# Side-chain changes in a minibinder directed at ribosomal protein L7Ae

A largely helical site on ribosomal protein L7Ae from Butyrivibrio posed a problem of mixed chemistry: leucine, phenylalanine and alanine lay among lysines and acidic residues. A binder had to cover nonpolar surface without stripping the nearby charges of water or partners. All structures and effects on binding described here were computational predictions, and none was measured.

Target sequence: MTKQEQGIYSFLGLCMKAGKVTSGETGTLQNIQSGKAKLVIVSLDASDNTRKEMLNKCKSYNVKVKVFGQKDLLGLSIGKSERSSLAITDQGLAKALIEKLQTIEQNGGETNVKD

Starting sequence of the 70-residue minibinder: DDLEAEAIEEIKDLIDTGIDFLKALVKSFEEDGNSSEDAYKKATAKAILAVVSFLKEEIAAILKEALAQQ

Predicted structure:
Amino acid sequence: MTKQEQGIYSFLGLCMKAGKVTSGETGTLQNIQSGKAKLVIVSLDASDNTRKEMLNKCKSYNVKVKVFGQKDLLGLSIGKSERSSLAITDQGLAKALIEKLQTIEQNGGETNVKD
Amino acid sequence: DDLEAEAIEEIKDLIDTGIDFLKALVKSFEEDGNSSEDAYKKATAKAILAVVSFLKEEIAAILKEALAQQ
């Protein structure tokens, strides 16, 4: 696990302590539909059905979605069991996480300069 | 020596994460635009307490692990 990945899990833990994380499929879907979800994270190892449902709902409700992490580590980061998805309910925290996730996407298989 | 350097580096990374978190929340409060000064101060204090609590727990875990390896 890279230093950047560890930083994202730690940031999620802080978001949870601040009361800005919803976890679990039902709660996440409710917050997508209500507009409270500002970012949804779906784990890489989520089932195909879970991933498709979350991506489709986020698209339908214009909610940003990112694929990141493993469900056991996502759960651990917020002090819970396995979680295939999380919703961040604060816009500032969501923006910061999106930037961190974009950095990982660019570093994951290439240098972090230029397309 | 190496264990001590690794623990210090992990603590630095946690502090940086806490700073990023606070910056992001401050931006969120400023962009809200509807907060009274009192509500802003309370939200900022709550965010600082969350970071302090997080750092205490994580730093303690890092130090406990480092000591257990000696």

Each design was made from, and compared with, the best so far, termed the baseline. Residues belong to the binder unless marked as the target's.

## K12Q

After K12Q, the binder was predicted to bind about as before. Neither lysine nor glutamine at this helix 1 position made lasting contact with the target, so the charge appeared dispensable. The baseline was unchanged.

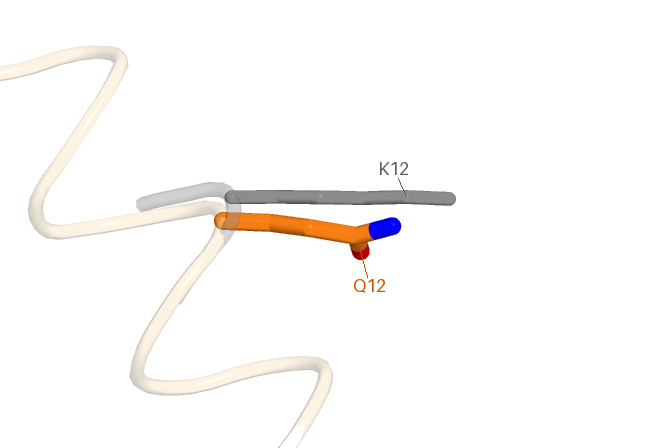
K12Q, with the old side chain gray and the new one orange; target residues, blue in other close-ups, are too distant to be drawn. Throughout, dashed lines are the polar contacts of just the one model drawn; some don't hold up in repeat predictions, and the text doesn't count them.

## L67K

The L67K mutation was predicted to spare affinity for the target. Position 67, late in helix 2, formed no stable target contact with either side chain, and the mutation was not kept.

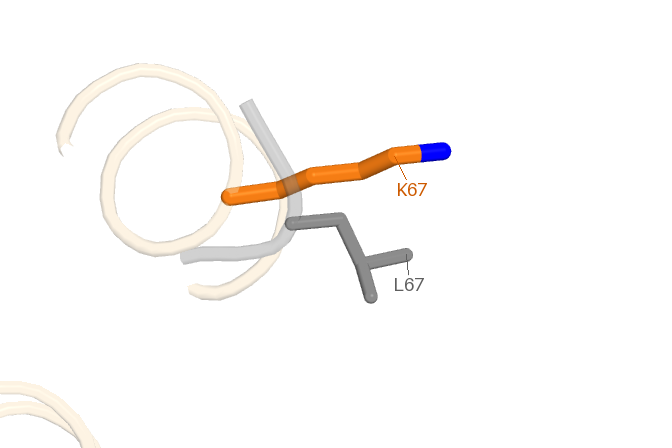
L67K, with no target residue near enough to show.

## D20E, V51I and S53I

Together, D20E, V51I and S53I were expected to make the binder stick less tightly. In the baseline, D20 formed a salt bridge with target K100, V51 rested against target L14, and S53 grazed target K17. The variant could not be placed reliably, leaving the responsible mutation unknown, and it was set aside.

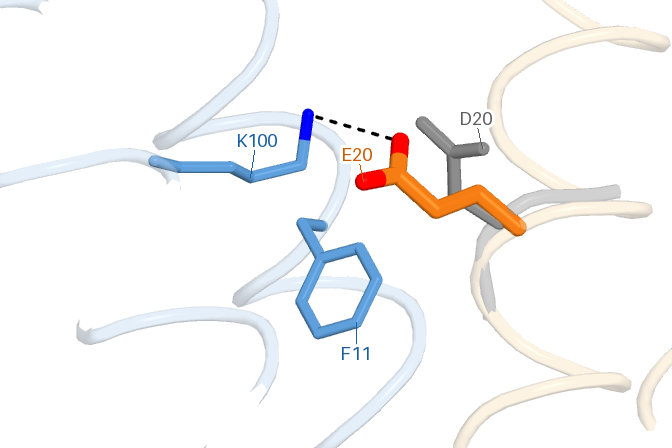
D20E beside target F11 and K100.

## T17F, A24G and F54W

For T17F, A24G and F54W, the prediction was greatly weakened affinity. T17 had lain against target S10 and F11, A24 against target L93, and F54 against target S10, L14 and K17. No dependable binding geometry emerged. Larger rings may have crowded the interface, or glycine may have loosened helix 1, but these effects were not separated. The baseline stood.

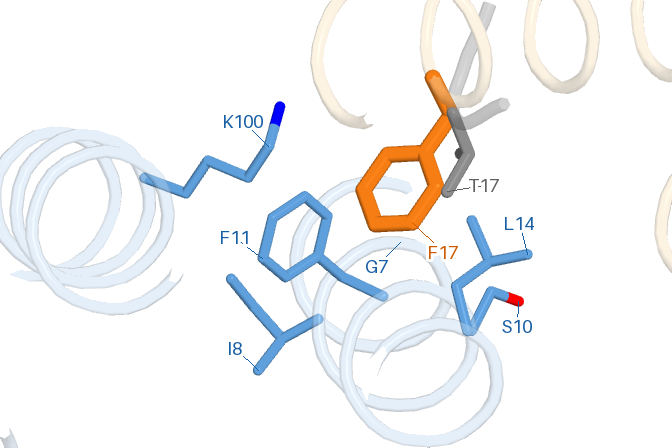
T17F among target G7, I8, S10, F11, L14 and K100.

## A50V, S53A and F54W

After A50V, S53A and F54W, the binder was predicted to bind more tightly. On helix 2, V50 kept alanine's contact with target K17, W54 covered target S10, L14 and K17 as phenylalanine had, and A53 gave up a marginal contact. Elsewhere, D20 added packing against target K100 and S28 gained a hydrogen bond to the backbone of target G92, while V51 eased away from target L14.

Larger nonpolar side chains plausibly covered the hydrocarbon stem of target K17 better, although no single mutation could be credited. Tryptophan evidently fitted here, which pointed toward T17F or A24G in the preceding loss. This design became the baseline.

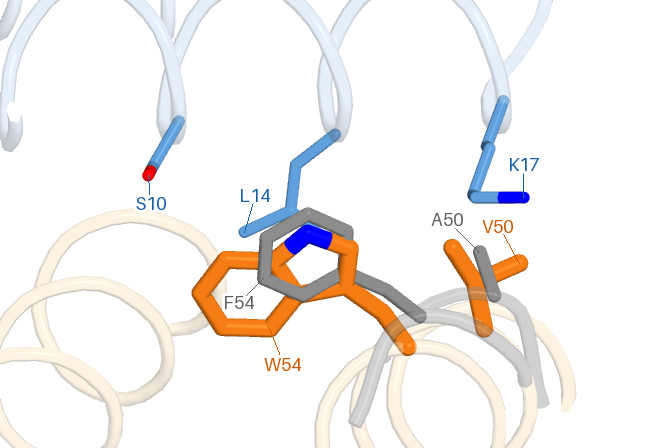
F54W and A50V with target S10, L14 and K17.

## F21G and W54M

The F21G and W54M mutations severely compromised predicted affinity. F21 had spanned target F11, L14, A18 and L93, and W54 had covered the adjoining surface. With both rings gone, the binder had no reliable placement, probably because much of its nonpolar contact was removed. Neither mutation was kept.

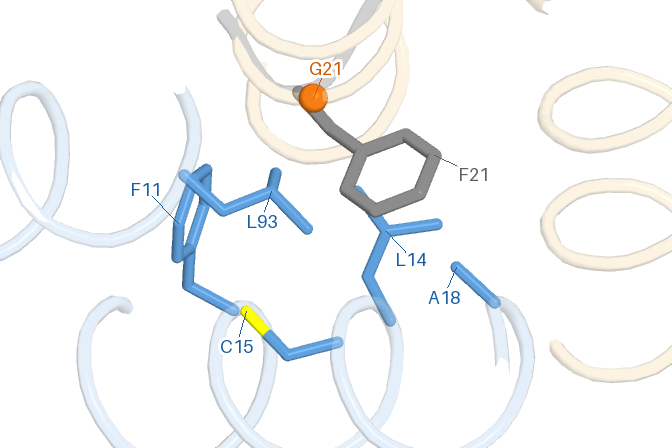
F21G facing target F11, L14, C15, A18 and L93.

## A24W

Put simply, A24W made the modelled binder stick far less tightly. Alanine had sat directly against target L93, and the tryptophan variant yielded no trustworthy complex. Helix 1 probably approached the target too closely here to admit an indole ring. A24 was retained.

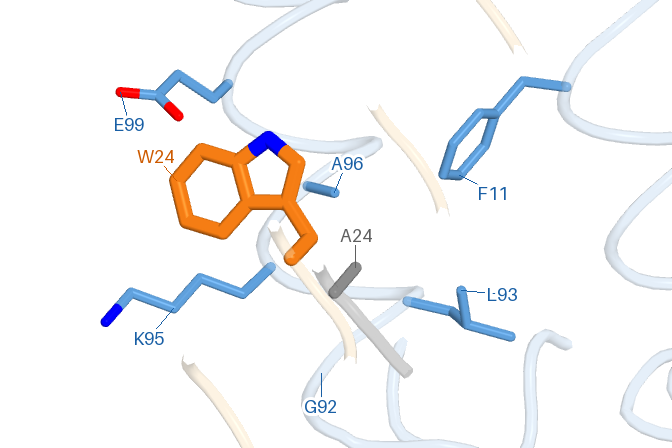
A24W near target F11, G92, L93, K95, A96 and E99.

## D13W, A24L and S28H

For D13W, A24L and S28H, computed affinity fell sharply. D13 had only brushed target K3, A24 had met target L93, and S28 had hydrogen-bonded to target D90 and the backbone of target G92. The new geometry was uncertain. Crowding by L24 would agree with the A24W result, but the other mutations may have contributed. All were discarded.

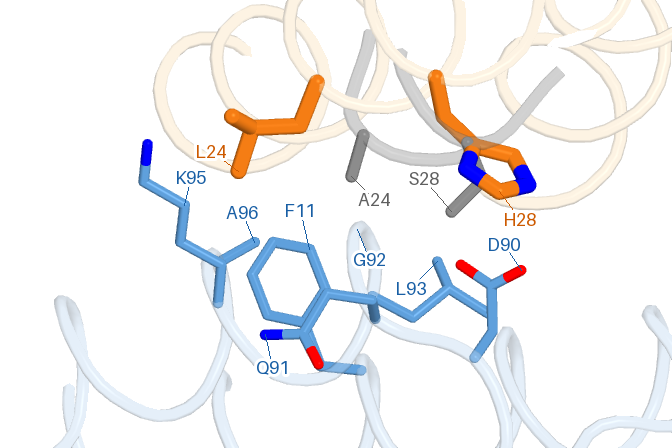
A24L and S28H with target F11, D90, Q91, G92, L93, K95 and A96.

## G18E and V51A

After G18E and V51A, the binder was expected to bind much more loosely. Both positions skimmed target L14 before and after, so the contacts did not explain the loss. A carboxylate near nonpolar surface, or poorer packing between the binder's helices, remained possible causes. The baseline was kept.

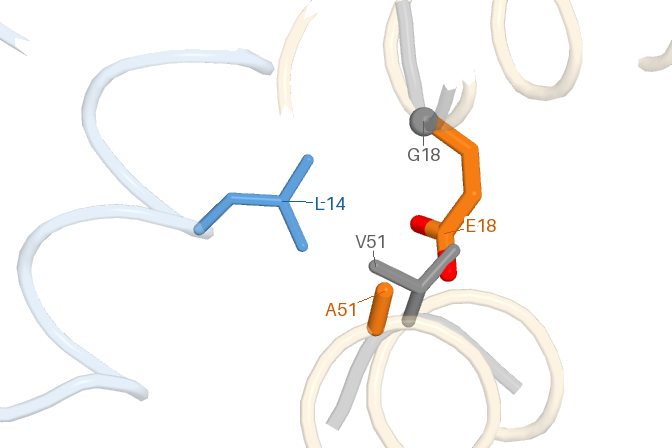
G18E and V51A around target L14.

## D13Q

The D13Q mutation left predicted affinity about the same. Whereas aspartate had scarcely reached target K3, glutamine lay against it and hydrogen-bonded to its backbone. D20 meanwhile lost its packing against target K100, perhaps offsetting the gain. The mutation was not adopted.

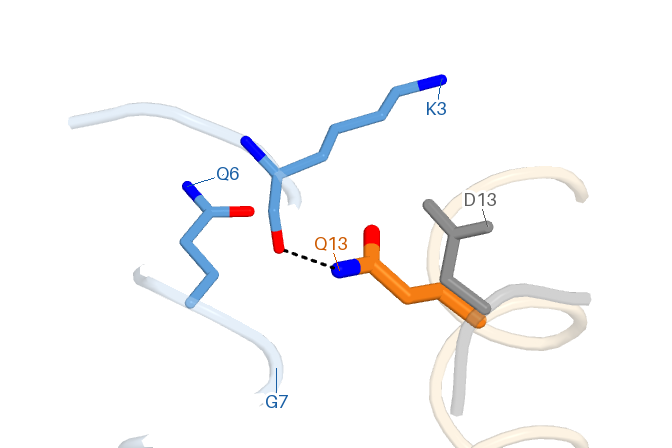
D13Q beside target K3, Q6 and G7.

## F21Q and A24R

In combination, F21Q and A24R were predicted to make the binder stick less tightly. Q21 still met target F11 and L14 but no longer target A18 or L93. R24 lay along target G92 and L93, hydrogen-bonding to the glycine's backbone.

The binder also shifted. F29 reached target A18 and K20, and D32 paired with target K20, while T17 left target S10 and D20 lost both its packing and its salt bridge with target K100. The shift may have made room for arginine, but the new contacts apparently did not repay those lost. The design was dropped.

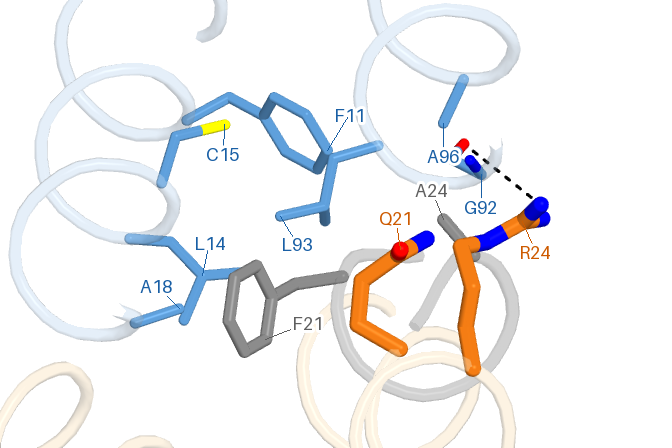
F21Q and A24R with target F11, L14, C15, A18, G92, L93 and A96.

## V50D

For V50D, the expectation was essentially unchanged affinity. Valine's packing against target K17 gave way to glancing contact with target K17 and A18. The salt bridge from E57 to target K17 and the hydrogen bond from S28 to target G92 also disappeared. These losses did not explain the neutral outcome, which suggested a tolerant position. V50 stayed in the baseline.

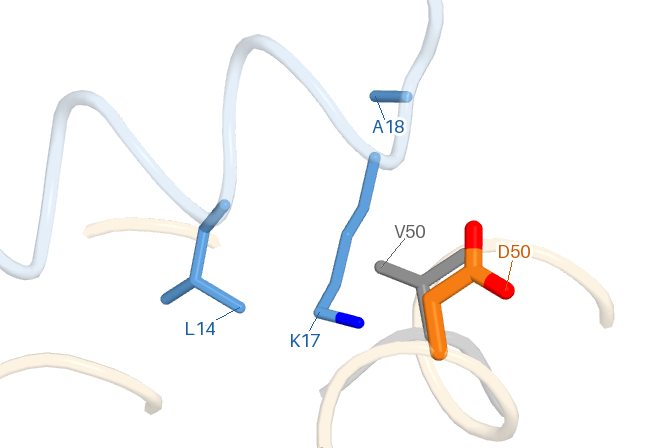
V50D next to target L14, K17 and A18.

## A24D

After A24D, the binder was predicted to bind far more loosely. Aspartate contacted target A96 instead of target L93, and D20 lost packing against target K100. Placing a larger, charged group in this close nonpolar space probably cost both fit and hydration. Alanine was again retained.

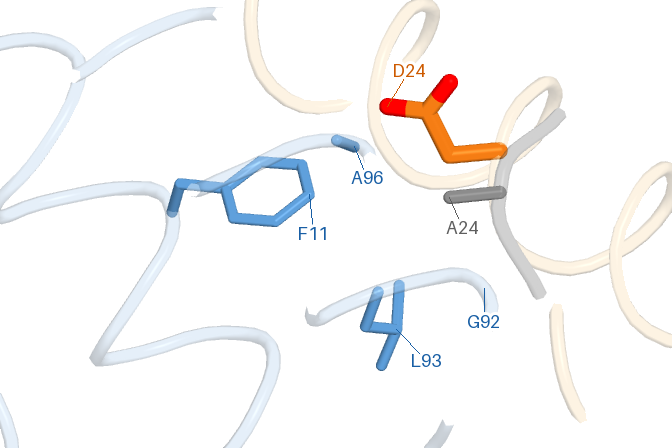
A24D among target F11, G92, L93 and A96.

## L25K

The L25K mutation boosted predicted affinity for the target. Lysine preserved leucine's contact with target L93 and added a salt bridge to D90 in a target loop. Its hydrocarbon stem and charged tip appeared well matched to this boundary between nonpolar and acidic surface.

Elsewhere, E31 paired with target K95 and V51 returned to target L14. F21 lost packing with target F11, as did A24 with target L93, and S28 lost its hydrogen bond to target D90. The design became the new baseline.

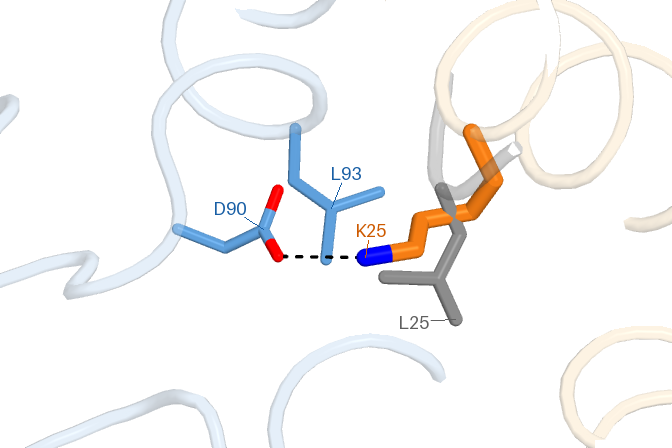
L25K with target D90 and L93.

## E31G

Put simply, E31G was expected to make the binder stick less tightly. Glutamate had formed a salt bridge with target K95, whereas glycine made no persistent contact. Loss of the charge pair, glycine's low helix propensity, or both could account for the result. E31 was kept.

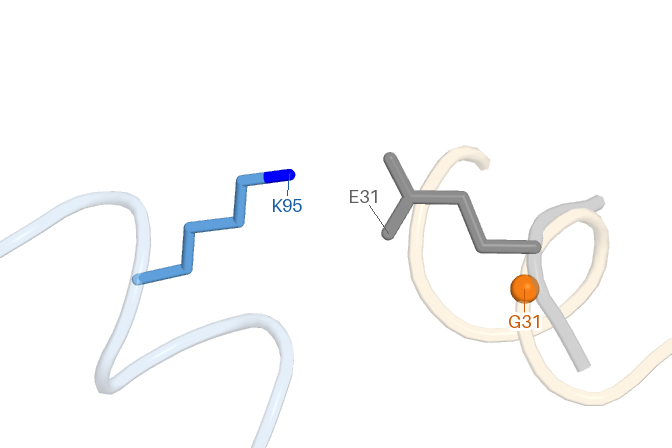
E31G opposite target K95.

## S28A and D32S

For S28A and D32S, the prediction was improved affinity. Position 28 lightly touched target G92 with either side chain, and position 32 had no stable contact before or after, so the contacts offered no explanation. Alanine may have stabilized helix 1, but neither mutation was tested alone. Both entered the baseline.

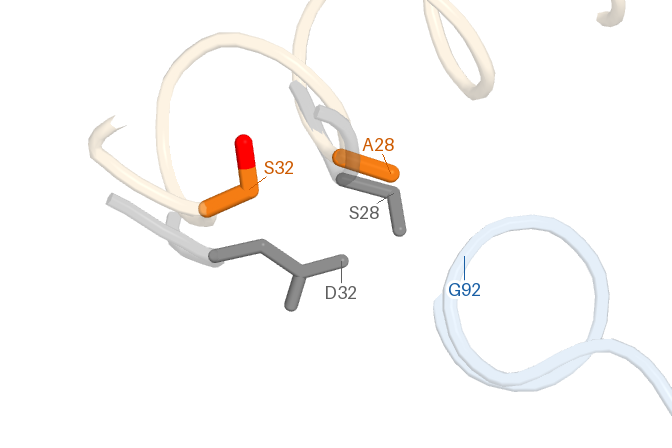
S28A and D32S with target G92.

## F21L and V50I

After F21L and V50I, the binder was expected to bind much more loosely. F21 had contacted target L14, A18 and L93, and V50 had contacted target K17 and A18. The variant's position on the target was unresolved. Because position 50 had tolerated aspartate, loss of the aromatic ring seemed the likelier cause, although crowding by isoleucine was not excluded. The baseline stood.

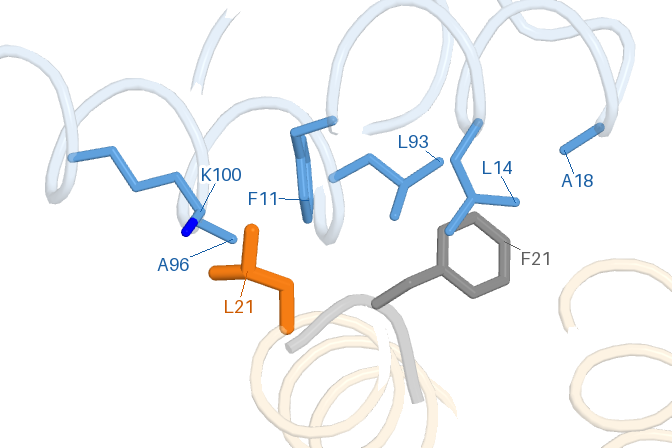
F21L, overlaid on the earlier design's pose, with target F11, L14, A18, L93, A96 and K100.

## A28G, V51N and A53E

The A28G, V51N and A53E mutations heavily compromised computed affinity. V51 had rested on target L14, while A28 and A53 had only skirted target G92 and K17, respectively. No credible arrangement of the complex was obtained. A polar amide beside the leucine or a helix-weakening glycine could have been responsible, and a role for E53 remained open. None was carried forward.

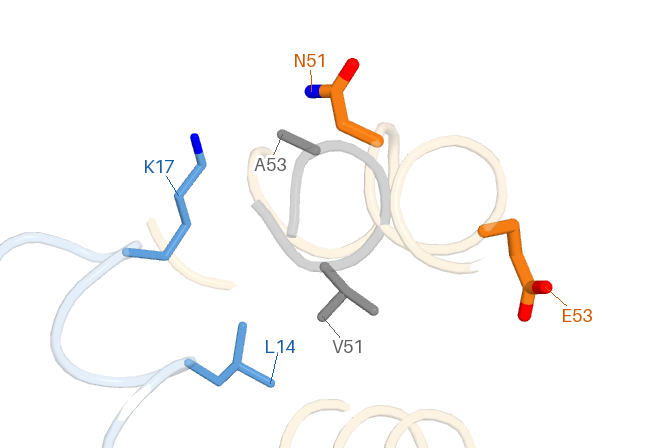
V51N and A53E, overlaid on the earlier design's pose, with target L14 and K17.

## The design carrying L25K, S28A, D32S, A50V, S53A and F54W

The best design was the baseline established by S28A and D32S. Its interface was modelled with confidence, and it was predicted to bind far better than the starting design.

Final sequence: DDLEAEAIEEIKDLIDTGIDFLKAKVKAFEESGNSSEDAYKKATAKAILVVVAWLKEEIAAILKEALAQQ

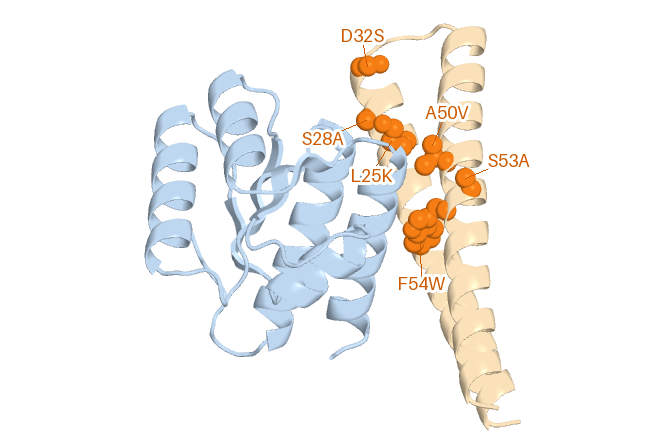
The whole final complex, with the target pale blue, the binder pale orange and side chains that differ from the start as orange spheres.

The predictions favored a nonpolar center built on aromatic side chains: F21 against target L14, A18 and L93, and W54 against target S10, L14 and K17. T17, V50 and V51 supplied the adjoining packing. Around this center, they favored lysine at position 25 for target D90 and glutamate at position 31 for target K95, each supported by a single mutation.

Further salt bridges joined E9 and D13 to target K3, D20 to target K100, K27 to target E99, and E57 to target K17. Their individual value was less certain, since D13 was replaced and the E57 pairing lost with little predicted effect.

The predictions also favored alanine at position 24, where bulk or negative charge was strongly penalized. They disfavored every design that replaced F21 or V51 or introduced glycine into helix 1, although most of that evidence came from combined mutations. Overall, the preferred binder covered the target's leucines with aromatic rings, stayed small where helix 1 passed closely, and placed complementary charges at the rim.